Design review of an antibody Fv against a YpoC-like protein

The binder covered a highly charged surface of a YpoC-like domain-containing protein from Bacillales: a glutamate-rich helical face with small hydrophobic patches, and the strands and loops beside it. All structures and outcomes were computed predictions, and none came from an experiment.

Target sequence: MPIDGKRFDKEALSPYFTDWETKRETIEALYAQKDKRAAEKMRDAVEMYERLLELGGVETDVRSGREVYRLSPLNGDERLEFVKAKLTSHYAYVQLDALFGEMKKKAARLAVRLK

Starting design: VH: EVQLVQSGAEVKKPGESLKISCQAFGYTFTSLRIEWIRQMPGQGLEWIGLISLIFGFTNYNENFKGQATLSADKSSSTAYLQWSSLKASDTAMYFCARRYRNYVTGGALEYWGQGTMVTVSS VL: DVVMTQTPLSLPVTPGEPASISCTSGQSLLSSNGINREHWYLQKPGQSPKLLIYKASNRASGVPDRFSGSGSGTDFTLKISRVEAEDVGVYFCSQRHFGPLTFGQGTKLEIK

Here is the predicted structure of the unmutated complex.
């Protein structure tokens, strides 16, 4: 039987999570050096995170009838807005790393549930 | 459904301060995030800033830093815009708005209050 | 800040005729993931703005299919295939990529 009859493909997400793990050390080092390129790399990482939101697909929130991202962490839209507004701060990196980790866990749980 | 209800119109004199409110109704909010936009008579829309209670986070349009102060009360689901030392040029309609949670709309503002007209005159 | 420039600023239209509004941004609104963070709002006389189109081409809930958005990067267009009397108002494009939310100057659509 198909594992993802609802258009969820966990394998399509794996390269993005791997790419984050590869690049996060570079970003951490740039912040430690107070290198302004940290913000530029964080901007690229935010776009990668947003791509993951799209690839994870949407579901209808029964209360509002609105589409919501299946992989968005708790308060993810607000937390991401903070990251975007504070790209020069290492605190934005800490928050983005948390968002990636939480999303990865949600993806694993969703893949199991949909089998 | 979500509804944003703003406080009523105000008439002010130059030098007075302003505090207007935006109360959210509908399903339970897990966080309060409100953006503020003003529209001077016959003119376009200007973003003032946003507030979110989860981080105590505010983000202001640079043009309004030092004039606008955003605050909120989570227990009443109410956001406030304060404006110090009003000028006649601050005469405008003031809107609160918010995006939907988990914003698949790319940050678009889906919910708008009815507006609060503020008139500043001698 | 990203400047949004609308053309025209005034748009008188005969009912039943098409209308087109252009919006140009000062820098690309296309993210590397293929999403344009450009939106359109309609403010009818005496009302609050309402979301019309989001992410360049998606109609918001309840928006008639005579409205369509298109474009990518720096150039965006809102089209109304057949203008009706209820379409009167001011149309604003906007962006929210990084930085402050910014709006175009507005296009006042009116029946001539």
């Amino acid at each position: 039987m198909p594992i993802d009859g609802k258009r969820f493909d966990k394998e399509a997400l794996s390269p993005y999570f791997t790419d984050w793990e590869t690049k996060r050390e570079t970003i951490e080092a740039l912040y430690a050096q107070k290198d302004k390129r940290a913000a530029e790399k964080m901007r690229d990482a935010v776009e990668m995170y947003e791509r993951l939101l799209e690839l994870g697909g949407v579901e209808t929130d029964v209360r509002s009838g609105r589409e919501v991202y299946r992989l968005s962490p708790l308060n993810g839209d607000e937390r991401l807005e903070f990251v975007k507004a504070k790209l020069t701060s290492h605190y934005a990196y800490v928050q983005l790393d948390a968002l990636f980790g939480e999303m990865k866990k949600k993806a694993a749980r969703l893949a199991v549930r949909l089998k | 459904e979500v509804q944003l209800v703003q406080s009523g119109a105000e008439v002010k004199k130059p030098g007075e301060s302003l505090k207007i409110s935006c109360q959210a109704f509908g399903y339970t909010f897990t966080s309060l995030r409100i953006e503020w936009i003003r529209q001077m008579p016959g003119q376009g829309l200007e973003w003032i800033g946003l507030i979110s209670l989860i981080f105590g986070f505010t983000n202001y349009n640079e043009n309004f830093k030092g004039q606008a102060t955003l605050s909120a009360d989570k227990s009443s689901s109410t956001a406030y815009l304060q404006w110090s030392s009003l000028k006649a040029s601050d005469t405008a309609m003031y809107f609160c708005a918010r995006r939907y949670r988990n914003y698949v709309t790319g940050g678009a503002l889906e919910y708008w209050g009815q507006g609060t007209m503020v008139t500043v005159s001698s | 800040d990203v400047v949004m420039t609308q053309t025209p600023l005034s748009l008188p239209v005969t009912p039943g005729e098409p209308a087109s509004i252009s919006c140009t941004s000062g820098q690309s609104l296309l993210s590397s993931n293929g999403i344009n963070r450009e939106h359109w709002y309609l403010q009818k006389p005496g009302q609050s703005p309402k979301l019309l189109i989001y992410k360049a081409s998606n109609r918001a809930s309840g928006v008639p299919d005579r409205f369509s958005g298109s474009g990518s990067g720096t150039d965006f267009t809102l089209k109304i295939s057949r203008v009706e009397a209820e379409d009167v108002g001011v149309y604003f494009c906007s962006q929210r990529h990084f930085g402050p939310l910014t709006f175009g100057q507005g296009t006042k659509l009116e029946i001539k």

Binder residues are marked HC (heavy chain) or LC (light chain), and unmarked residues belong to the target. Numbering runs sequentially along each chain. Each round mutated the parent, the best design up to that point.

1. HC N102R/E110Y and LC R37K changed three polar contacts. HC Asn102 had touched Val68 and hydrogen-bonded to Ser72 and Asp77, while HC Glu110 and LC Arg37 had formed salt bridges with Arg66 and Glu50, respectively. With these mutations, the binder was expected to bind far less tightly, and the parent stayed. The variant could not be placed reliably, so its contacts offered no explanation.

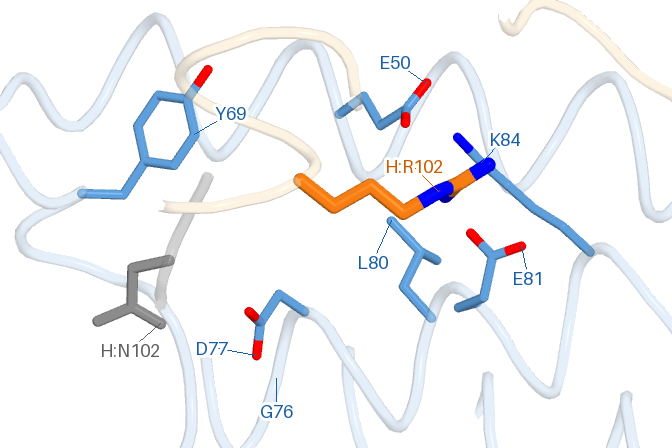
HC N102R is overlaid on the parent's pose near Tyr69, Asp77 and Leu80, with the old side chain gray, the new one orange and target residues blue. In every panel, a dashed line is a polar contact in that particular model; the text counts only contacts that most of the models share.

2. HC F55L/R101Y came with LC F98Y. HC Phe55 had rested against Glu78, Arg79 and Phe82, HC Arg101 had only grazed the target, and LC Phe98 had nestled among Arg43, Val46, Lys84 and Leu87. The model indicated impaired binding, and the set was dropped. HC Leu55 kept the same partners and HC Tyr101 met Val68, but LC Tyr98 lost steady contact, perhaps because its hydroxyl suited that patch poorly.

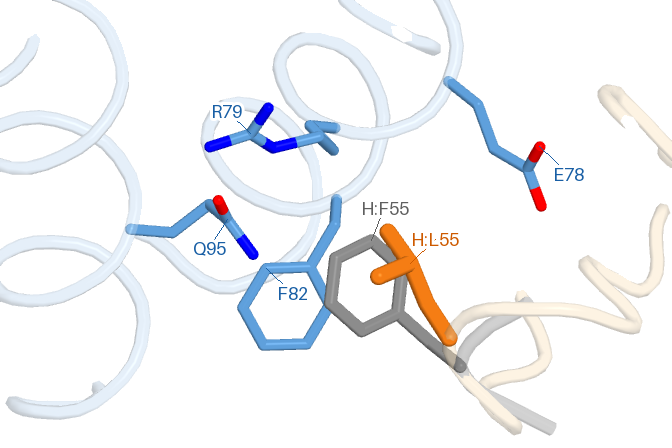
HC F55L is shown with Glu78, Arg79 and Phe82.

3. HC Y27S/F57Y/Y111F altered three aromatics. HC Phe57 had lain against Glu81, Phe82 and Lys86, while HC Tyr27 had brushed Ser64 and HC Tyr111 had brushed Arg66. Were these mutations adopted, the target was predicted to be held more weakly, so the parent remained. No dependable pose emerged to show why.

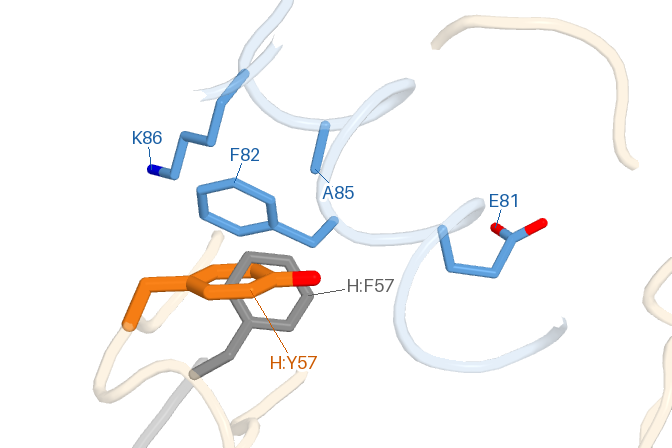
HC F57Y is shown with Glu81, Phe82 and Lys86.

4. HC Y103S was combined with LC A60F/H97Y. HC Tyr103, in CDR-H3, had pressed against Asp77, LC Ala60 had lacked a steady partner, and LC His97 had skimmed Glu47. The set amounted to a predicted upgrade to binding and became the parent. LC Phe60 reached Arg66 and LC Tyr97 hydrogen-bonded to Glu47. HC Ser103 made little contact, but HC Asn102 gained hydrogen bonds to the Tyr69 backbone, so the smaller residue may have let the loop settle against the strand. Together these gains apparently outweighed a lost salt bridge between HC Arg33 and Asp77.

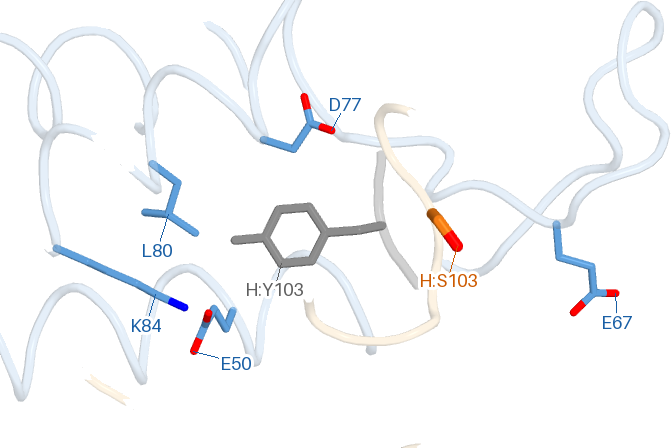
HC Y103S is shown with Glu67, Asp77 and Leu80.

5. HC Y100H joined LC N33F/I35V. HC Tyr100 had hydrogen-bonded to Asp61 and Ser64 and leaned on Arg66 and Val68. In CDR-L1, LC Asn33 had bonded to the Glu47 backbone and touched Arg51, and LC Ile35 had met Glu54. The variant's modelled grip was tighter than before, and it was carried forward. HC His100 kept both hydrogen bonds, LC Val35 scarcely reached Glu54, and LC Phe33 spread across Tyr16, Glu47, Met48 and Arg51. Covering this partly hydrophobic patch plausibly helped, though that mutation was not tested alone.

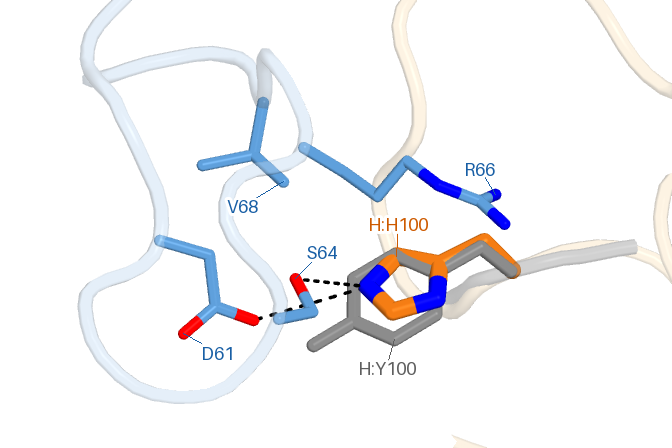
HC Y100H is shown with Asp61, Ser64 and Arg66.

6. HC H100G/R101G/S103T reworked CDR-H3, where HC His100 had engaged Asp61, Ser64 and Arg66 and the other two residues had made only glancing contact. Carrying these mutations, the binder was predicted to bind worse than the parent, which was kept. HC Thr103 reached Arg66, but the histidine's hydrogen bonds vanished and HC Asn102 lost its packing against Val68 and Tyr69. Adjacent glycines may also have loosened the loop.

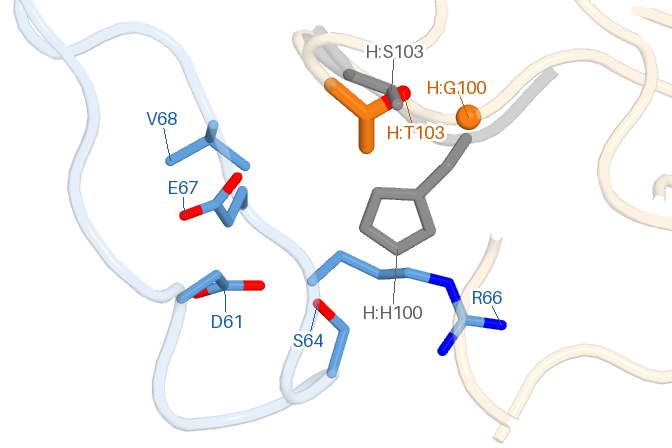
HC H100G/S103T is shown with Asp61, Ser64, Arg66 and Glu67.

7. HC S31Y/R33G/I54L centred on Glu78. HC Ser31 had hydrogen-bonded to it, HC Arg33 had touched it while pairing with Glu81, and HC Ile54 had lain against it and Asn75. With this set, the binder was expected to bind about as tightly, and the parent stood. HC Leu54 kept both partners, HC Tyr31 made faint contact and HC Gly33 had no steady partner. A new bond from the HC Leu32 backbone to Glu78 may have offset the losses.

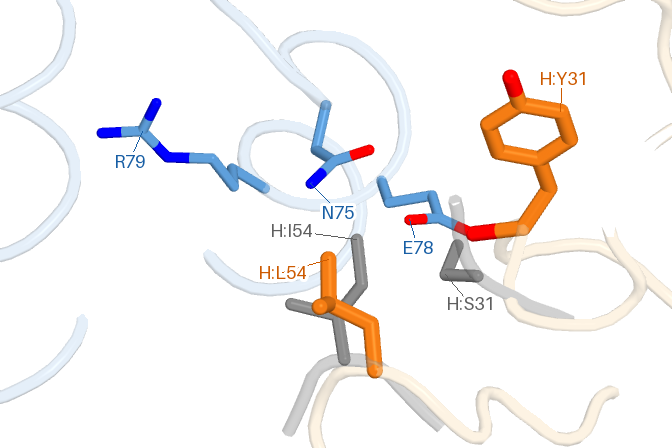
HC S31Y/I54L is shown with Asn75, Glu78 and Arg79.

8. HC S103L accompanied LC F60I/Y97R. HC Ser103 had skimmed the strand from Glu67 to Tyr69, LC Phe60 had rested on Arg66, and LC Tyr97 had hydrogen-bonded to Glu47. The model indicated greatly impaired binding, and nothing was retained. HC Leu103 and LC Ile60 both touched Arg66, and LC Arg97 formed a salt bridge with Glu47. However, HC Ser31 and HC His100 lost their respective bonds to Glu78 and Asp61, suggesting that the fit had shifted.

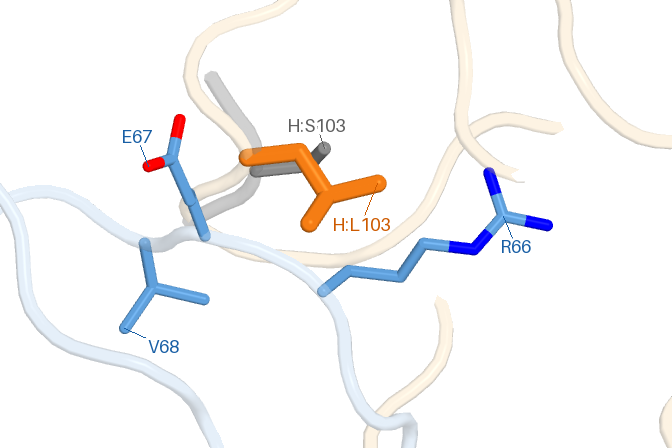
HC S103L is shown with Arg66, Glu67 and Val68.

9. HC S31Y was paired with LC F33P/F60T. HC Ser31 had bonded to Glu78, LC Phe33 had covered the Tyr16 and Met48 patch, and LC Phe60 had contacted Arg66. Were the set adopted, the target was expected to be held far more weakly, so it was discarded. LC Pro33 lay against Glu50, Arg51 and Glu54 instead, LC Thr60 lost Arg66, and HC Tyr31 hardly engaged. Since HC S31Y had been tolerated in round 7, albeit in different company, losing the two rings seemed the likelier cause.

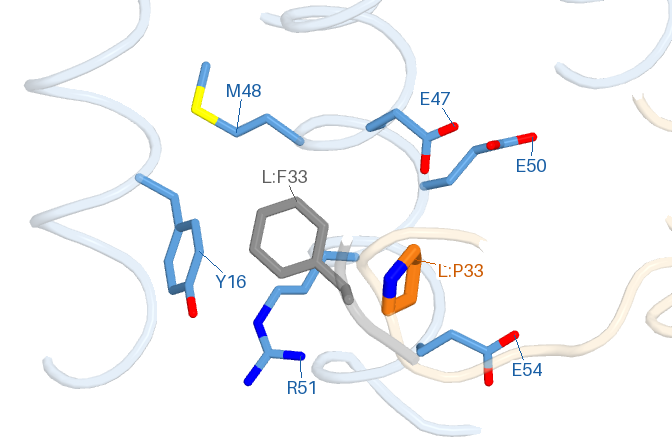
LC F33P is shown with Tyr16, Met48, Arg51 and Glu54.

10. HC E110L and LC R96G replaced residues that had formed salt bridges with Arg66 and Glu81, respectively. The pair amounted to a large predicted downgrade to binding and was set aside. HC Leu110 still touched Arg66, LC Gly96 made no steady contact, and HC His100 lost its bond to Asp61. Nonpolar contact probably could not make up for the two charge pairs.

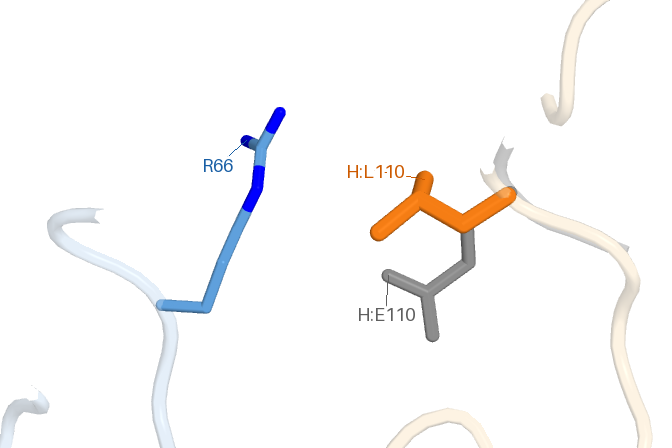
HC E110L is shown with Arg66.

11. HC S52L came with LC R96K. HC Ser52, in CDR-H2, had only grazed Glu78, and LC Arg96 had paired with Glu81. This variant's computed grip was tighter than before, making it the parent. LC Lys96 preserved the salt bridge, while HC Leu52 fitted against Glu78, Glu81 and Phe82. The leucine may have filled a gap beside the helix, although the lysine could also have contributed.

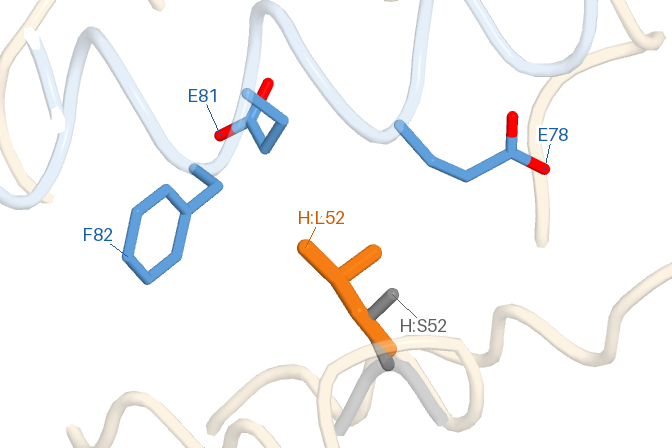
HC S52L is shown with Glu78, Glu81 and Phe82.

12. HC Y27I/Y111I and LC F98L exchanged rings for branched side chains. HC Tyr27 had leaned on Arg63, HC Tyr111 had hydrogen-bonded to Arg66, and LC Phe98 had contacted Arg43, Val46, Lys84 and Leu87. Carrying these mutations, the binder was predicted to bind worse than the parent, which stayed. HC Ile27 lost contact, HC Ile111 scarcely reached Arg66, and LC Leu98 kept only Arg43. The replacements probably lacked the reach and flat faces of the rings.

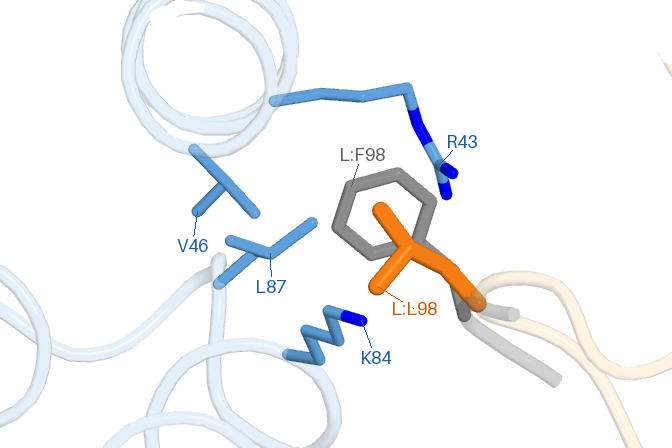
LC F98L is shown with Arg43, Val46, Lys84 and Leu87.

13. HC L52G/E110D joined LC F98M. HC Leu52 had touched Glu78, Glu81 and Phe82, HC Glu110 had paired with Arg66, and LC Phe98 had occupied the Val46 and Leu87 patch. With these mutations, the binder was expected to bind far less tightly, and they were dropped. HC Gly52 gave up the leucine's packing, HC Asp110 seemed too short for the salt bridge, and LC Met98 missed Leu87. Any of these losses could have mattered.

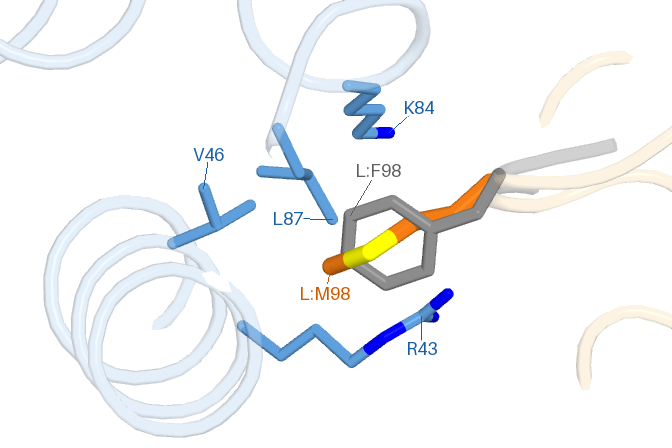
LC F98M is shown with Arg43, Val46, Lys84 and Leu87.

14. HC H100Y/S103T accompanied LC F98Y. HC His100 had bonded to Asp61 and Ser64, HC Ser103 had skimmed the strand, and LC Phe98 had covered Val46 and Leu87. The model indicated severely impaired binding, leaving the parent in place. HC Tyr100 kept both bonds and HC Thr103 still made little contact. LC Tyr98 lost Val46, however, and LC Phe33 slid off Tyr16 and Met48, so a disturbed light-chain fit was a plausible cause.

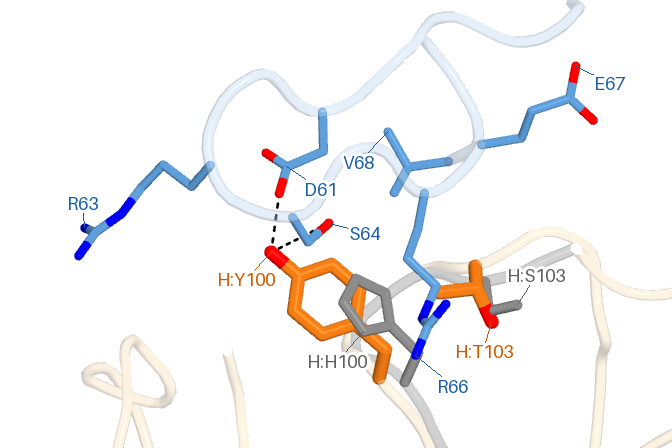
HC H100Y/S103T is shown with Asp61, Ser64, Arg66 and Val68.

15. HC S103Y/G107Y was combined with LC F98Y. HC Ser103 had brushed the strand, HC Gly107 had lacked a steady partner, and LC Phe98 had sat against Val46 and Leu87. Were these adopted, the target was predicted to be held far more weakly, and the parent was kept. HC Tyr103 reached Leu53, Asp77 and Leu80, and HC Tyr107 met Glu81 and Lys84. Yet the backbone bonds to Glu67 and Tyr69 disappeared, and LC Tyr98 lost Val46 and Leu87. The added bulk may have pried CDR-H3 from the strand.

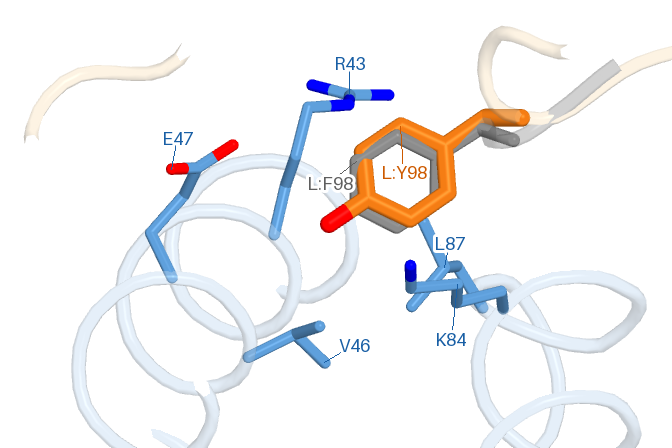
LC F98Y is shown with Arg43, Val46, Lys84 and Leu87.

The best design came from round 11 and was predicted to bind far better than the start. It carried HC S52L/Y100H/Y103S and LC N33F/I35V/A60F/R96K/H97Y.

Final design: VH: EVQLVQSGAEVKKPGESLKISCQAFGYTFTSLRIEWIRQMPGQGLEWIGLILLIFGFTNYNENFKGQATLSADKSSSTAYLQWSSLKASDTAMYFCARRHRNSVTGGALEYWGQGTMVTVSS VL: DVVMTQTPLSLPVTPGEPASISCTSGQSLLSSFGVNREHWYLQKPGQSPKLLIYKASNRFSGVPDRFSGSGSGTDFTLKISRVEAEDVGVYFCSQKYFGPLTFGQGTKLEIK

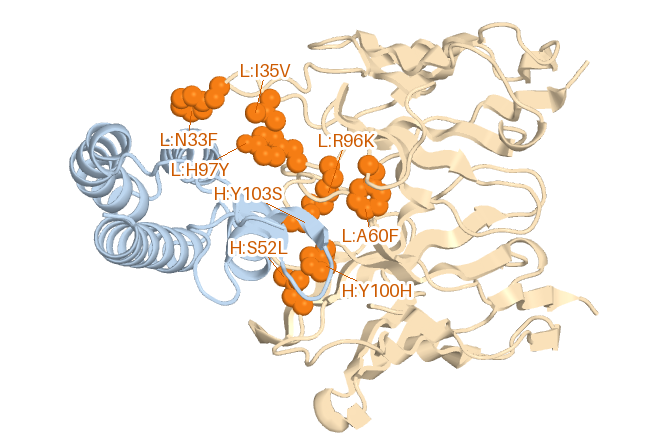
The final complex is shown with the target pale blue, the binder pale orange and side chains that differ from the start as orange spheres.

Because mutations always came in groups, preferences at single positions remained inferences. On the helices, the predictions favored hydrophobic cover: LC Phe33 over Tyr16 and Met48, LC Phe98 against Val46 and Leu87, and HC Leu52 beside Phe82. They also favored complementary charges, with HC Glu110 reaching Arg66 and a basic residue at LC position 96 facing Glu81. Around the strands, they favored rings at LC position 60 and HC position 111 against Arg66, HC His100 bonding to Asp61 and Ser64, and a small HC Ser103 between HC Asn102 and HC Val104, whose backbones paired with Tyr69 and Glu67. Predicted binding fell in variants that shortened or neutralized HC Glu110, put glycines at HC positions 100 and 101, enlarged HC Ser103, or replaced LC Phe98, even with tyrosine.